Nanobody design against a putative pre-16S rRNA nuclease

A phenylalanine on a beta strand marks this site on the putative pre-16S rRNA nuclease from unclassified Flavobacteriales, a surface that also takes in helices and loops. The binder is a 120-residue nanobody. All structures and binding effects described here are predictions, not measurements.

Target sequence: MSKVIGIDYGKKRIGIAISDIDQKIAFPLITVENNKPIEILKKIIESEKVASIVVGVPINLDGSNTDATEMCFKFHLKLKKEFPKINHFVEDERLTSKLAKRFLNQSHKKKQRGNKKNVDKISASIILENFLIGLN

Starting nanobody: QVQLQESGGGLVQAGGSLRLSCAASGSIRRIYNVDWDRQAPGKQRELVATISRGGITYYADSVKGRFTISRDNAKNTVYLQMNSLKPEDTAVYYCNAVIKAEGAPPPDYWGQGTQVTVSS

Co-folded model of the target and the binder:
Amino acid sequence: MSKVIGIDYGKKRIGIAISDIDQKIAFPLITVENNKPIEILKKIIESEKVASIVVGVPINLDGSNTDATEMCFKFHLKLKKEFPKINHFVEDERLTSKLAKRFLNQSHKKKQRGNKKNVDKISASIILENFLIGLN
Amino acid sequence: QVQLQESGGGLVQAGGSLRLSCAASGSIRRIYNVDWDRQAPGKQRELVATISRGGITYYADSVKGRFTISRDNAKNTVYLQMNSLKPEDTAVYYCNAVIKAEGAPPPDYWGQGTQVTVSS
Repeated sequence: MSKVIGIDYGKKRIGIAISDIDQKIAFPLITVENNKPIEILKKIIESEKVASIVVGVPINLDGSNTDATEMCFKFHLKLKKEFPKINHFVEDERLTSKLAKRFLNQSHKKKQRGNKKNVDKISASIILENFLIGLN
Repeated sequence: QVQLQESGGGLVQAGGSLRLSCAASGSIRRIYNVDWDRQAPGKQRELVATISRGGITYYADSVKGRFTISRDNAKNTVYLQMNSLKPEDTAVYYCNAVIKAEGAPPPDYWGQGTQVTVSS
């Protein structure tokens, strides 16, 4: 089996999570600036033996699209074009950033709670965890 | 083996409507994202619409407000409602789905296409 990447895509930053090789557990990996993200993902895909990428697509609680919904779909489609030999998925995300902040407040030291980079990669791991649950 | 079959194409006058269907059959465990693409003669295949497993949709600018993608997971079928059709919508329409089937990958499945012709 090979690893799965989860992505929380944003205008300024991209949160990245990765699975174990058995695709059971999601881990926050890194948050990067949204500057040449394809080059960064290419390196991770090659070094970590990645077979699949999941992009979170945000949606309002009422089911309507957010301002970010279209941006995330466009990034997903760009990844399909750039990495045609791996599998590409989207996963519905509601309240993922709020849940990530809650985990930080409960699990991390005070000085880390306001760090947006921690929120982004934790959000990515929540997206990936939801996807991995659906595989089983 | 998983197969996708498009249906519902045909000839229609400009301003008319058609509803395309993409039915998946075989040993299907789960259907993820489903795209409708189209290809006119001599042109590159282009995305028309996509729908996530949870029903979140995205449309190409050229069809926004006229086309609606939807899915019926109980029937393993995805639909494209095409309203206010224009001659430039004339193309072969393909469905493309990421499907978890019995066994290992591959992830992408394509239908054989259905012709849509819009006369002026």

Numbering runs sequentially along each chain and follows no antibody scheme. Each variant is made from, and compared with, the baseline, meaning the best design so far.

Y to F at position 32, in CDR1, is predicted to be beneficial. The starting nanobody has no reliable placement on the target, whereas F32 settles against target F89, F131 and L135. Removing the hydroxyl plausibly suits this hydrophobic patch, where a polar group could be buried without a partner. The variant becomes the baseline.

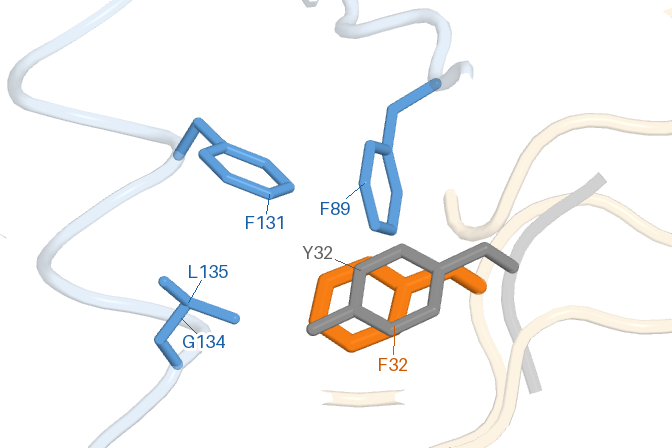
Y to F at position 32 beside target F89, F131 and L135, with the old side chain gray, the new one orange and target residues blue. Here and below, any dashes link polar atoms that lie close in one sampled model; a bond that most other predictions lack is treated as absent in the text.

F to H at position 32, with R to Y at position 53 in CDR2, gives a large predicted loss. In the baseline, F32 covers the hydrophobic patch, while R53 forms a salt bridge with target E91 and a hydrogen bond to the backbone of target N130. The variant has no dependable pose and is dropped. The more polar ring, the missing charge or both could be responsible.

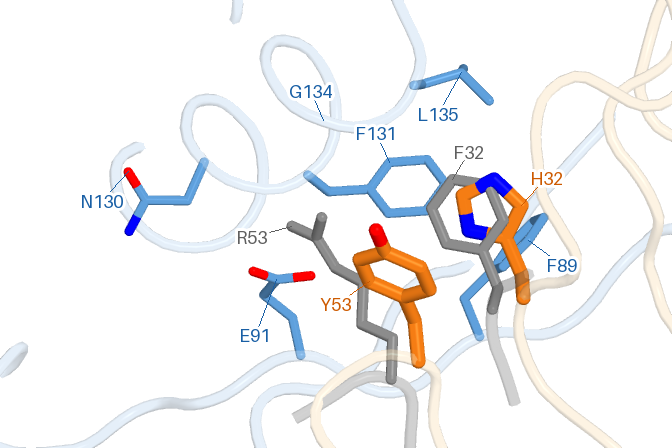
F to H at position 32 and R to Y at position 53, near target F89, E91 and N130.

With I to L at position 56, in CDR2, predicted binding is stronger. Both side chains lie against target V57, I59, F73 and D92, so the contacts do not explain the gain. Leucine branches farther from the backbone and may simply fit this mostly nonpolar surface more comfortably. L56 is kept.

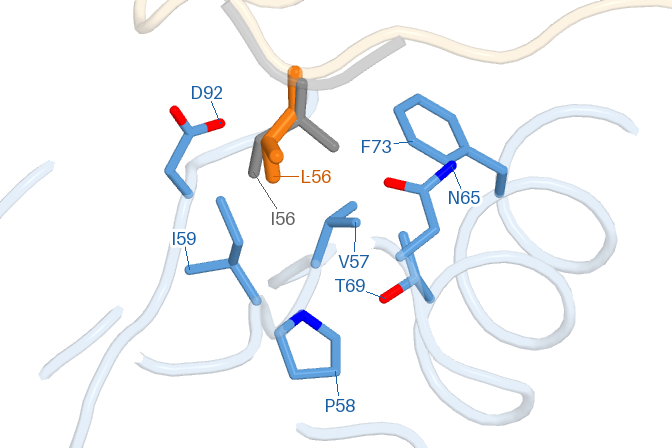
I to L at position 56, with target V57, I59, F73 and D92.

N to D at position 33 in CDR1 and P to G at position 107 in CDR3 together bring a large predicted gain. D33 keeps a hydrogen bond to the backbone of target V90 but gives up the one to H88, along with packing against F89 and V90. Position 107 only grazes target N87 either way. Binder R30, F32 and L56 also lose packing against target G134, F131 and F73, respectively. These contacts do not account for the gain, and neither edit can be credited alone. Both enter the baseline.

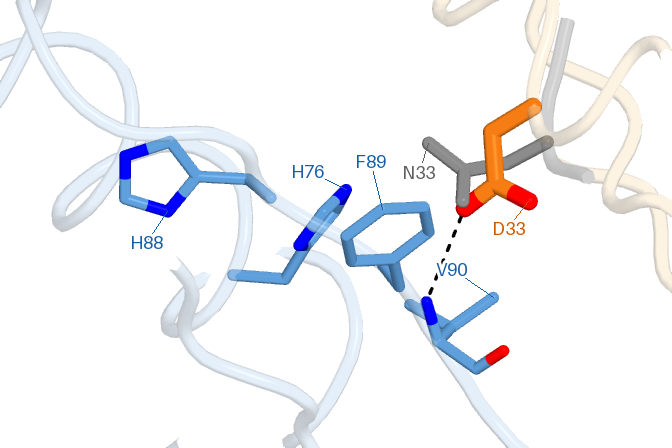
N to D at position 33, beside target H88, F89 and V90.

R to T at position 29 in CDR1, combined with L to P at position 56, is predicted to be deleterious. Position 29 stays in marginal contact with target N136. P56 trades target V57 for F73, and binder F32, Y58 and P106 pick up target F131, K74 and F89, respectively. Proline's short reach or constrained backbone may outweigh these additions, although its effect is not isolated. Neither edit is kept.

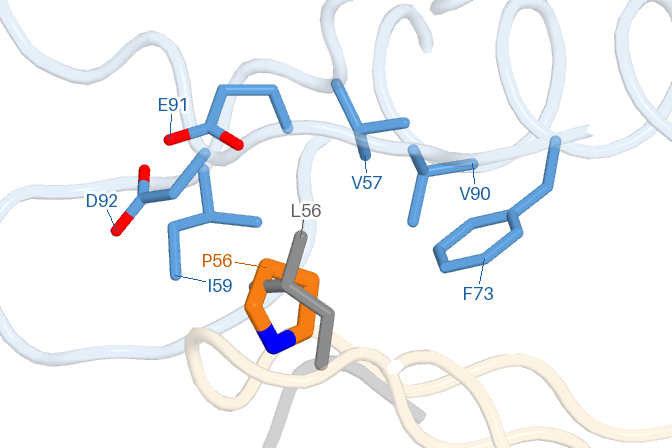
L to P at position 56, with target V57, I59, F73 and D92.

Predicted affinity is lower after K to I at position 100, in CDR3. The lysine brushes target N136 and the isoleucine brushes target L135. Binder R29 gains a hydrogen bond to the backbone of that leucine, and F32 regains target F131. Nothing in these contacts explains the loss, and K100 stays.

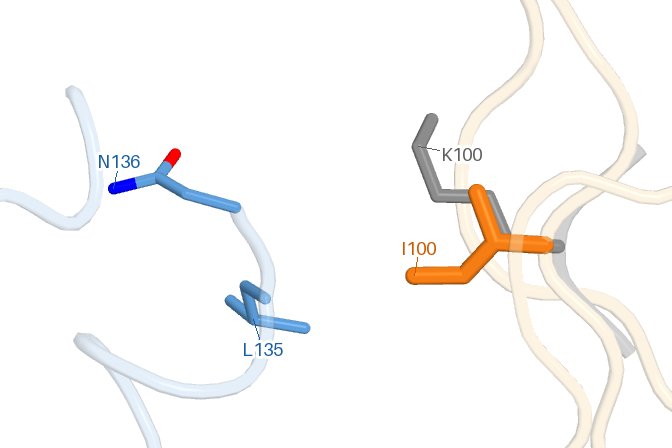
K to I at position 100, near target L135 and N136.

R to S at position 30 in CDR1, with L to I at position 56, weakens predicted binding. R30 donates a hydrogen bond to the backbone of target G134, whereas the short serine makes no lasting contact. I56 recovers target F73 and binder F32 recovers target F131, but isoleucine was already the less favored residue when position 56 changed alone. Both edits may contribute, and both are discarded.

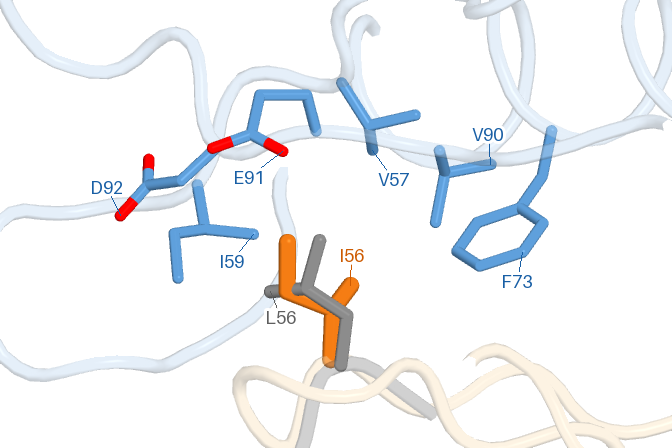
L to I at position 56, with target V57, I59, F73 and D92.

Y to R at position 58, in CDR2, produces a predicted loss. The tyrosine lies across E70, F73 and L77 on a target helix. Arginine keeps F73 and forms a salt bridge with E70, but it leaves L77, and binder K64 loses its own bridge to E70. Although binder R53 gains a hydrogen bond to the backbone of target N130, the edit seems to sacrifice ring packing merely to exchange one ion pair for another. Y58 remains.

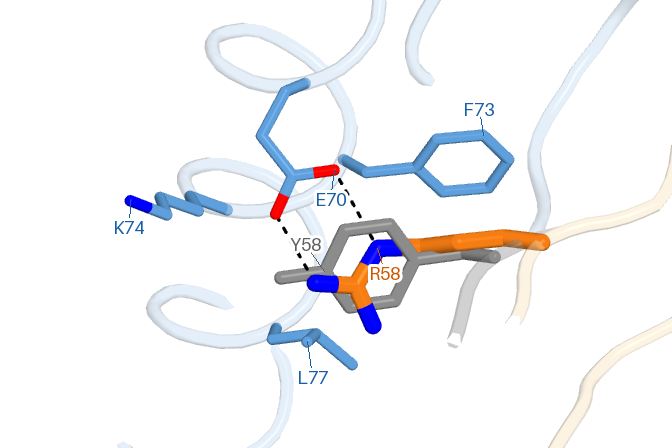
Y to R at position 58, against target E70, F73, K74 and L77.

For R to M at position 30 with G to N at position 107, predicted affinity is lower. Methionine's side chain cannot donate the hydrogen bond to target G134 and only skims that residue, while position 107 remains at the fringe of target N87. The lost bond is a plausible cause, as with serine, but losing glycine's flexibility could also matter. The baseline is unchanged.

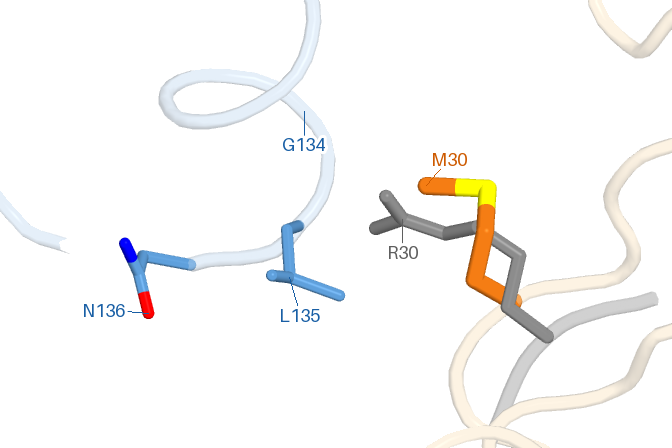
R to M at position 30, near target G134, L135 and N136.

D to W at position 33 is predicted to be strongly deleterious. Aspartate sits close enough to the target strand to hydrogen-bond with the backbone of V90, and with tryptophan no convincing complex forms in the model. There is probably too little room for an indole ring here. D33 is retained.

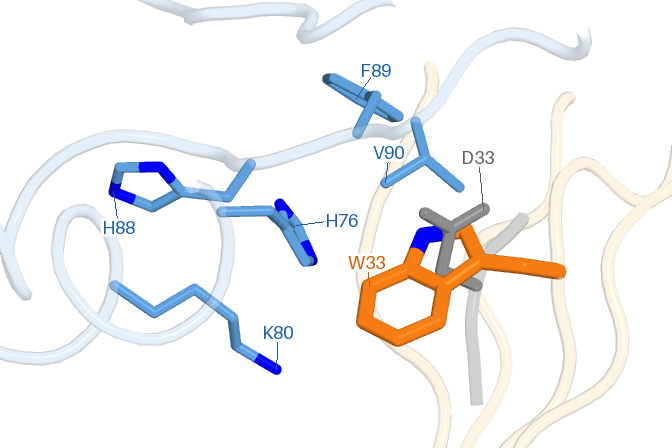
D to W at position 33, among target H76, K80, F89 and V90.

T to W at position 50, in CDR2, makes predicted binding much weaker. The compact threonine rests on target F73, whereas the variant cannot be placed with confidence. A bulky ring likely holds apart two surfaces that already meet. The edit is dropped.

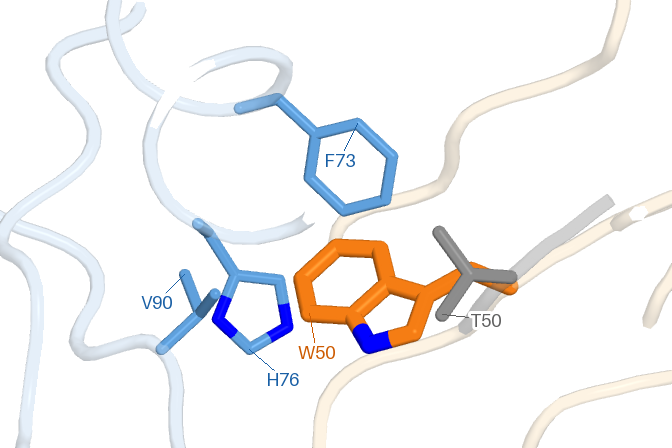
T to W at position 50, with target F73, H76 and V90.

V to I at position 98, in CDR3, is predicted to be neutral. Valine contacts target N87 and F89, and isoleucine keeps only F89. The extra carbon appears to be tolerated without adding anything useful, so the baseline keeps V98.

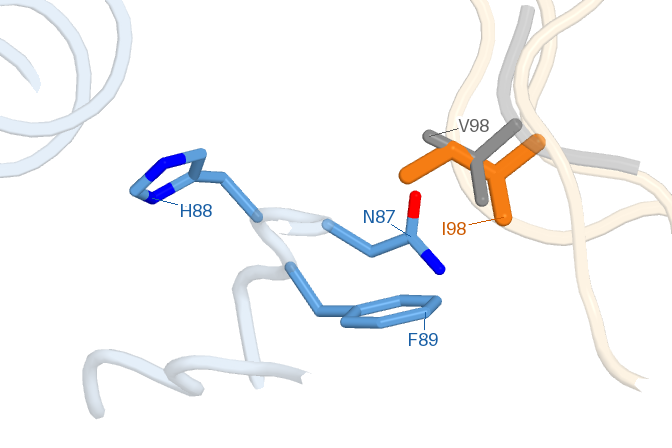
V to I at position 98, beside target N87, H88 and F89.

Y to V at position 58, together with D to L at position 108 in CDR3, leads to a large predicted loss. Valine reaches target F73 but no longer E70 or L77. Position 108 goes from faint contact with target P84, I86 and N87 to N87 alone. Elsewhere, binder L56 loses target D92 and F32 gains target F131. Reduced coverage of the helix would agree with the arginine result, though removing the charge at 108 may add to the cost. Neither edit carries forward.

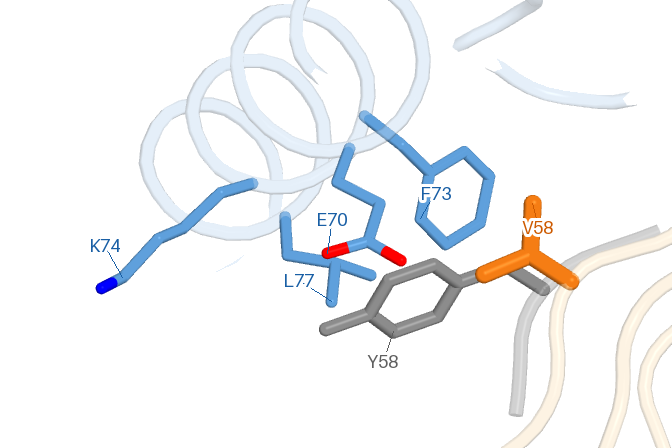
Y to V at position 58, against target E70, F73, K74 and L77.

After S to Y at position 52, in CDR2, predicted affinity is far lower. The binder's serine makes only glancing contact with target V90, yet tyrosine leaves the nanobody without a well-defined pose. A residue with little contact can still occupy a tight space, as this one probably does. Serine stays.

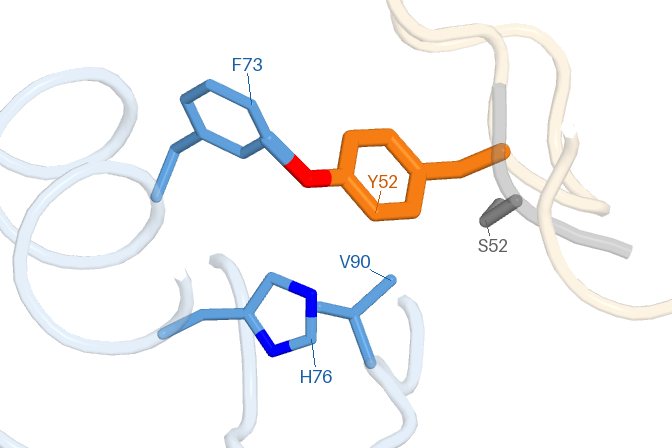
S to Y at position 52, near target F73, H76 and V90.

F to L at position 32 plus S to R at position 52 is predicted to be highly deleterious. The baseline has F32 on target F89 and L135 and its serine near target V90, while the variant's placement is uncertain. Arginine may crowd the interface as tyrosine seems to, and leucine may cover the hydrophobic patch less well. Both edits are set aside.

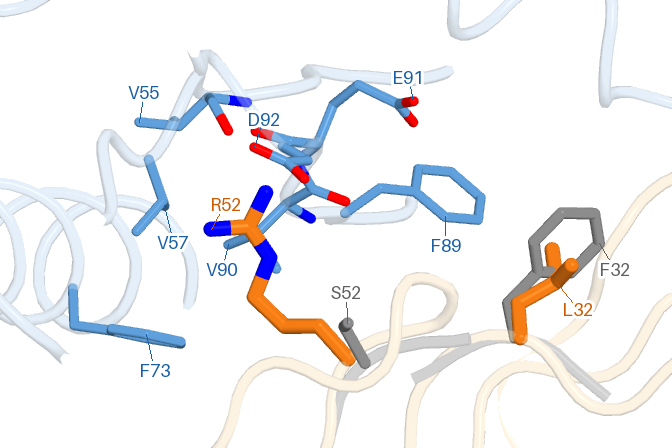
S to R at position 52 and F to L at position 32, overlaid on the baseline pose near target F73, F89 and V90.

G to Q at position 54 in CDR2, with P to R at position 106 in CDR3, yields a predicted gain. Glycine has no stable contact, but Q54 hydrogen-bonds to target E91 and the backbone of D92, and also rests against D92. R106 exchanges proline's backbone hydrogen bond with target N87 for a hydrogen bond to target Q23 and packing on L135. Binder D33 also comes to lie against target F89. Both longer side chains appear to extend the interface, though their shares of the gain are unknown. Both join the baseline.

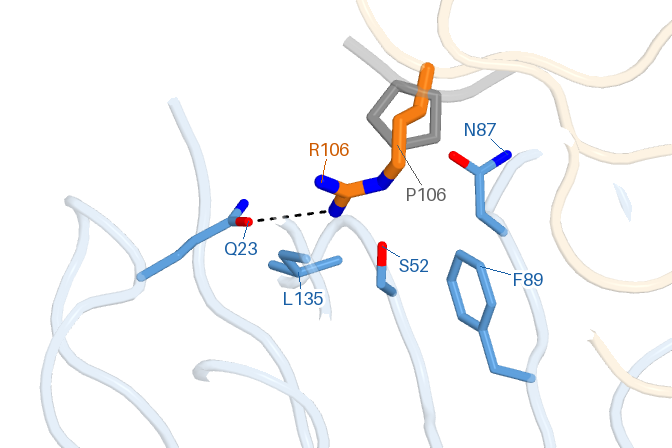
P to R at position 106, with target Q23, N87, F89 and L135.

Predicted binding is much weaker with T to D at position 57 and Y to R at position 58, both in CDR2. In the baseline, T57 lightly touches target N65 and F73 while Y58 spans the helix. The variant has no trustworthy pose and is not kept. Arginine at 58 was unfavorable alone, and a new charge near target F73 may compound the problem.

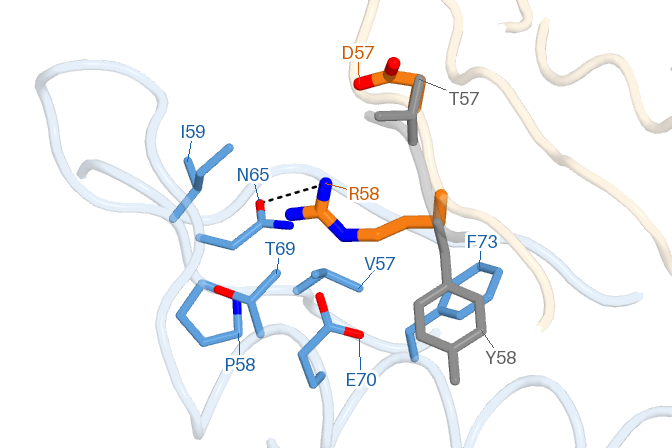
T to D at position 57 and Y to R at position 58, near target N65, E70 and F73.

Q to T at position 54, with V to M at position 98, causes a large predicted loss. Threonine loses the hydrogen bonds to target E91 and D92 and scarcely reaches the latter. M98 retains target N87 and F89, while binder D33 loses F89 and R106 gains a backbone hydrogen bond to N87. The shorter side chain at 54 is the more visible explanation, but methionine may also disturb its neighbors. The baseline stands.

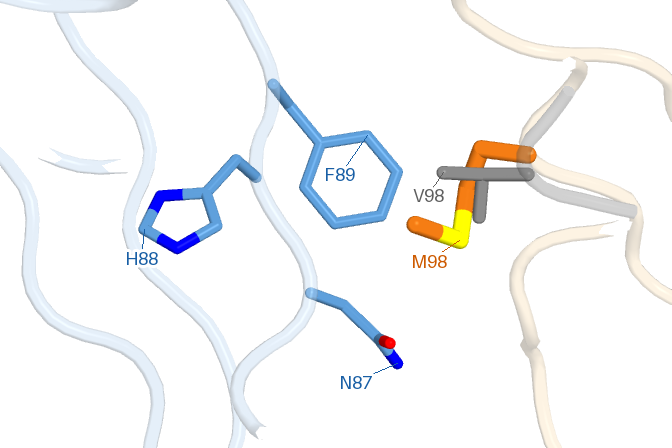
V to M at position 98, beside target N87, H88 and F89.

The best design overall carries Y to F at position 32, N to D at 33, G to Q at 54, I to L at 56, P to R at 106 and P to G at 107. Its modelled interface is confident, and its predicted binding is far stronger than that of the start.

Final nanobody: QVQLQESGGGLVQAGGSLRLSCAASGSIRRIFDVDWDRQAPGKQRELVATISRQGLTYYADSVKGRFTISRDNAKNTVYLQMNSLKPEDTAVYYCNAVIKAEGAPRGDYWGQGTQVTVSS

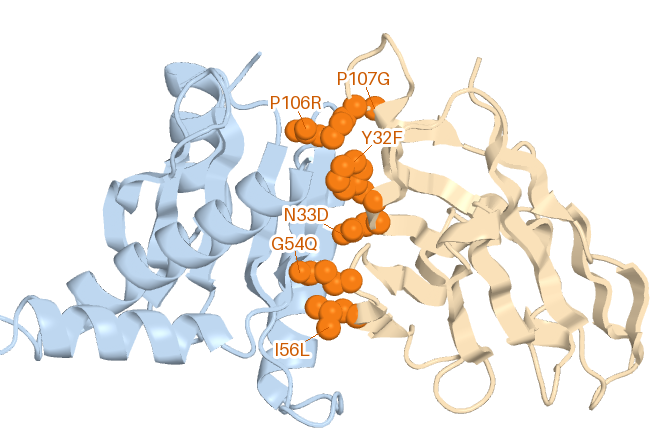
The final complex, with the target pale blue, the binder pale orange and side chains that differ from the start as orange spheres.

The predictions favor a binder that covers two hydrophobic areas of this target. Around target F89 and L135, they favor phenylalanine at binder position 32 and accept valine or isoleucine at 98. Around target F73, they favor leucine at 56, tyrosine at 58 and a compact residue such as threonine at 50, with framework L47 resting on target L77.

Polar contacts surround these areas. The favored design has D33 against the backbone of target V90, and long side chains reaching outward: R30 to target G134, R53 and Q54 to target E91 and its neighborhood, and R106 to target Q23. Support for these comes mostly from paired edits. Binder D35 and K64 form salt bridges with target K80 and E70, though neither position is varied.

The predictions disfavor bulky residues at 33, 50 and 52, replacing the ring at 58 with arginine or valine, and variants that give up the hydrogen bonds at 30 or 54. They also prefer lysine to isoleucine at 100, so a position with little target contact is not necessarily free to change.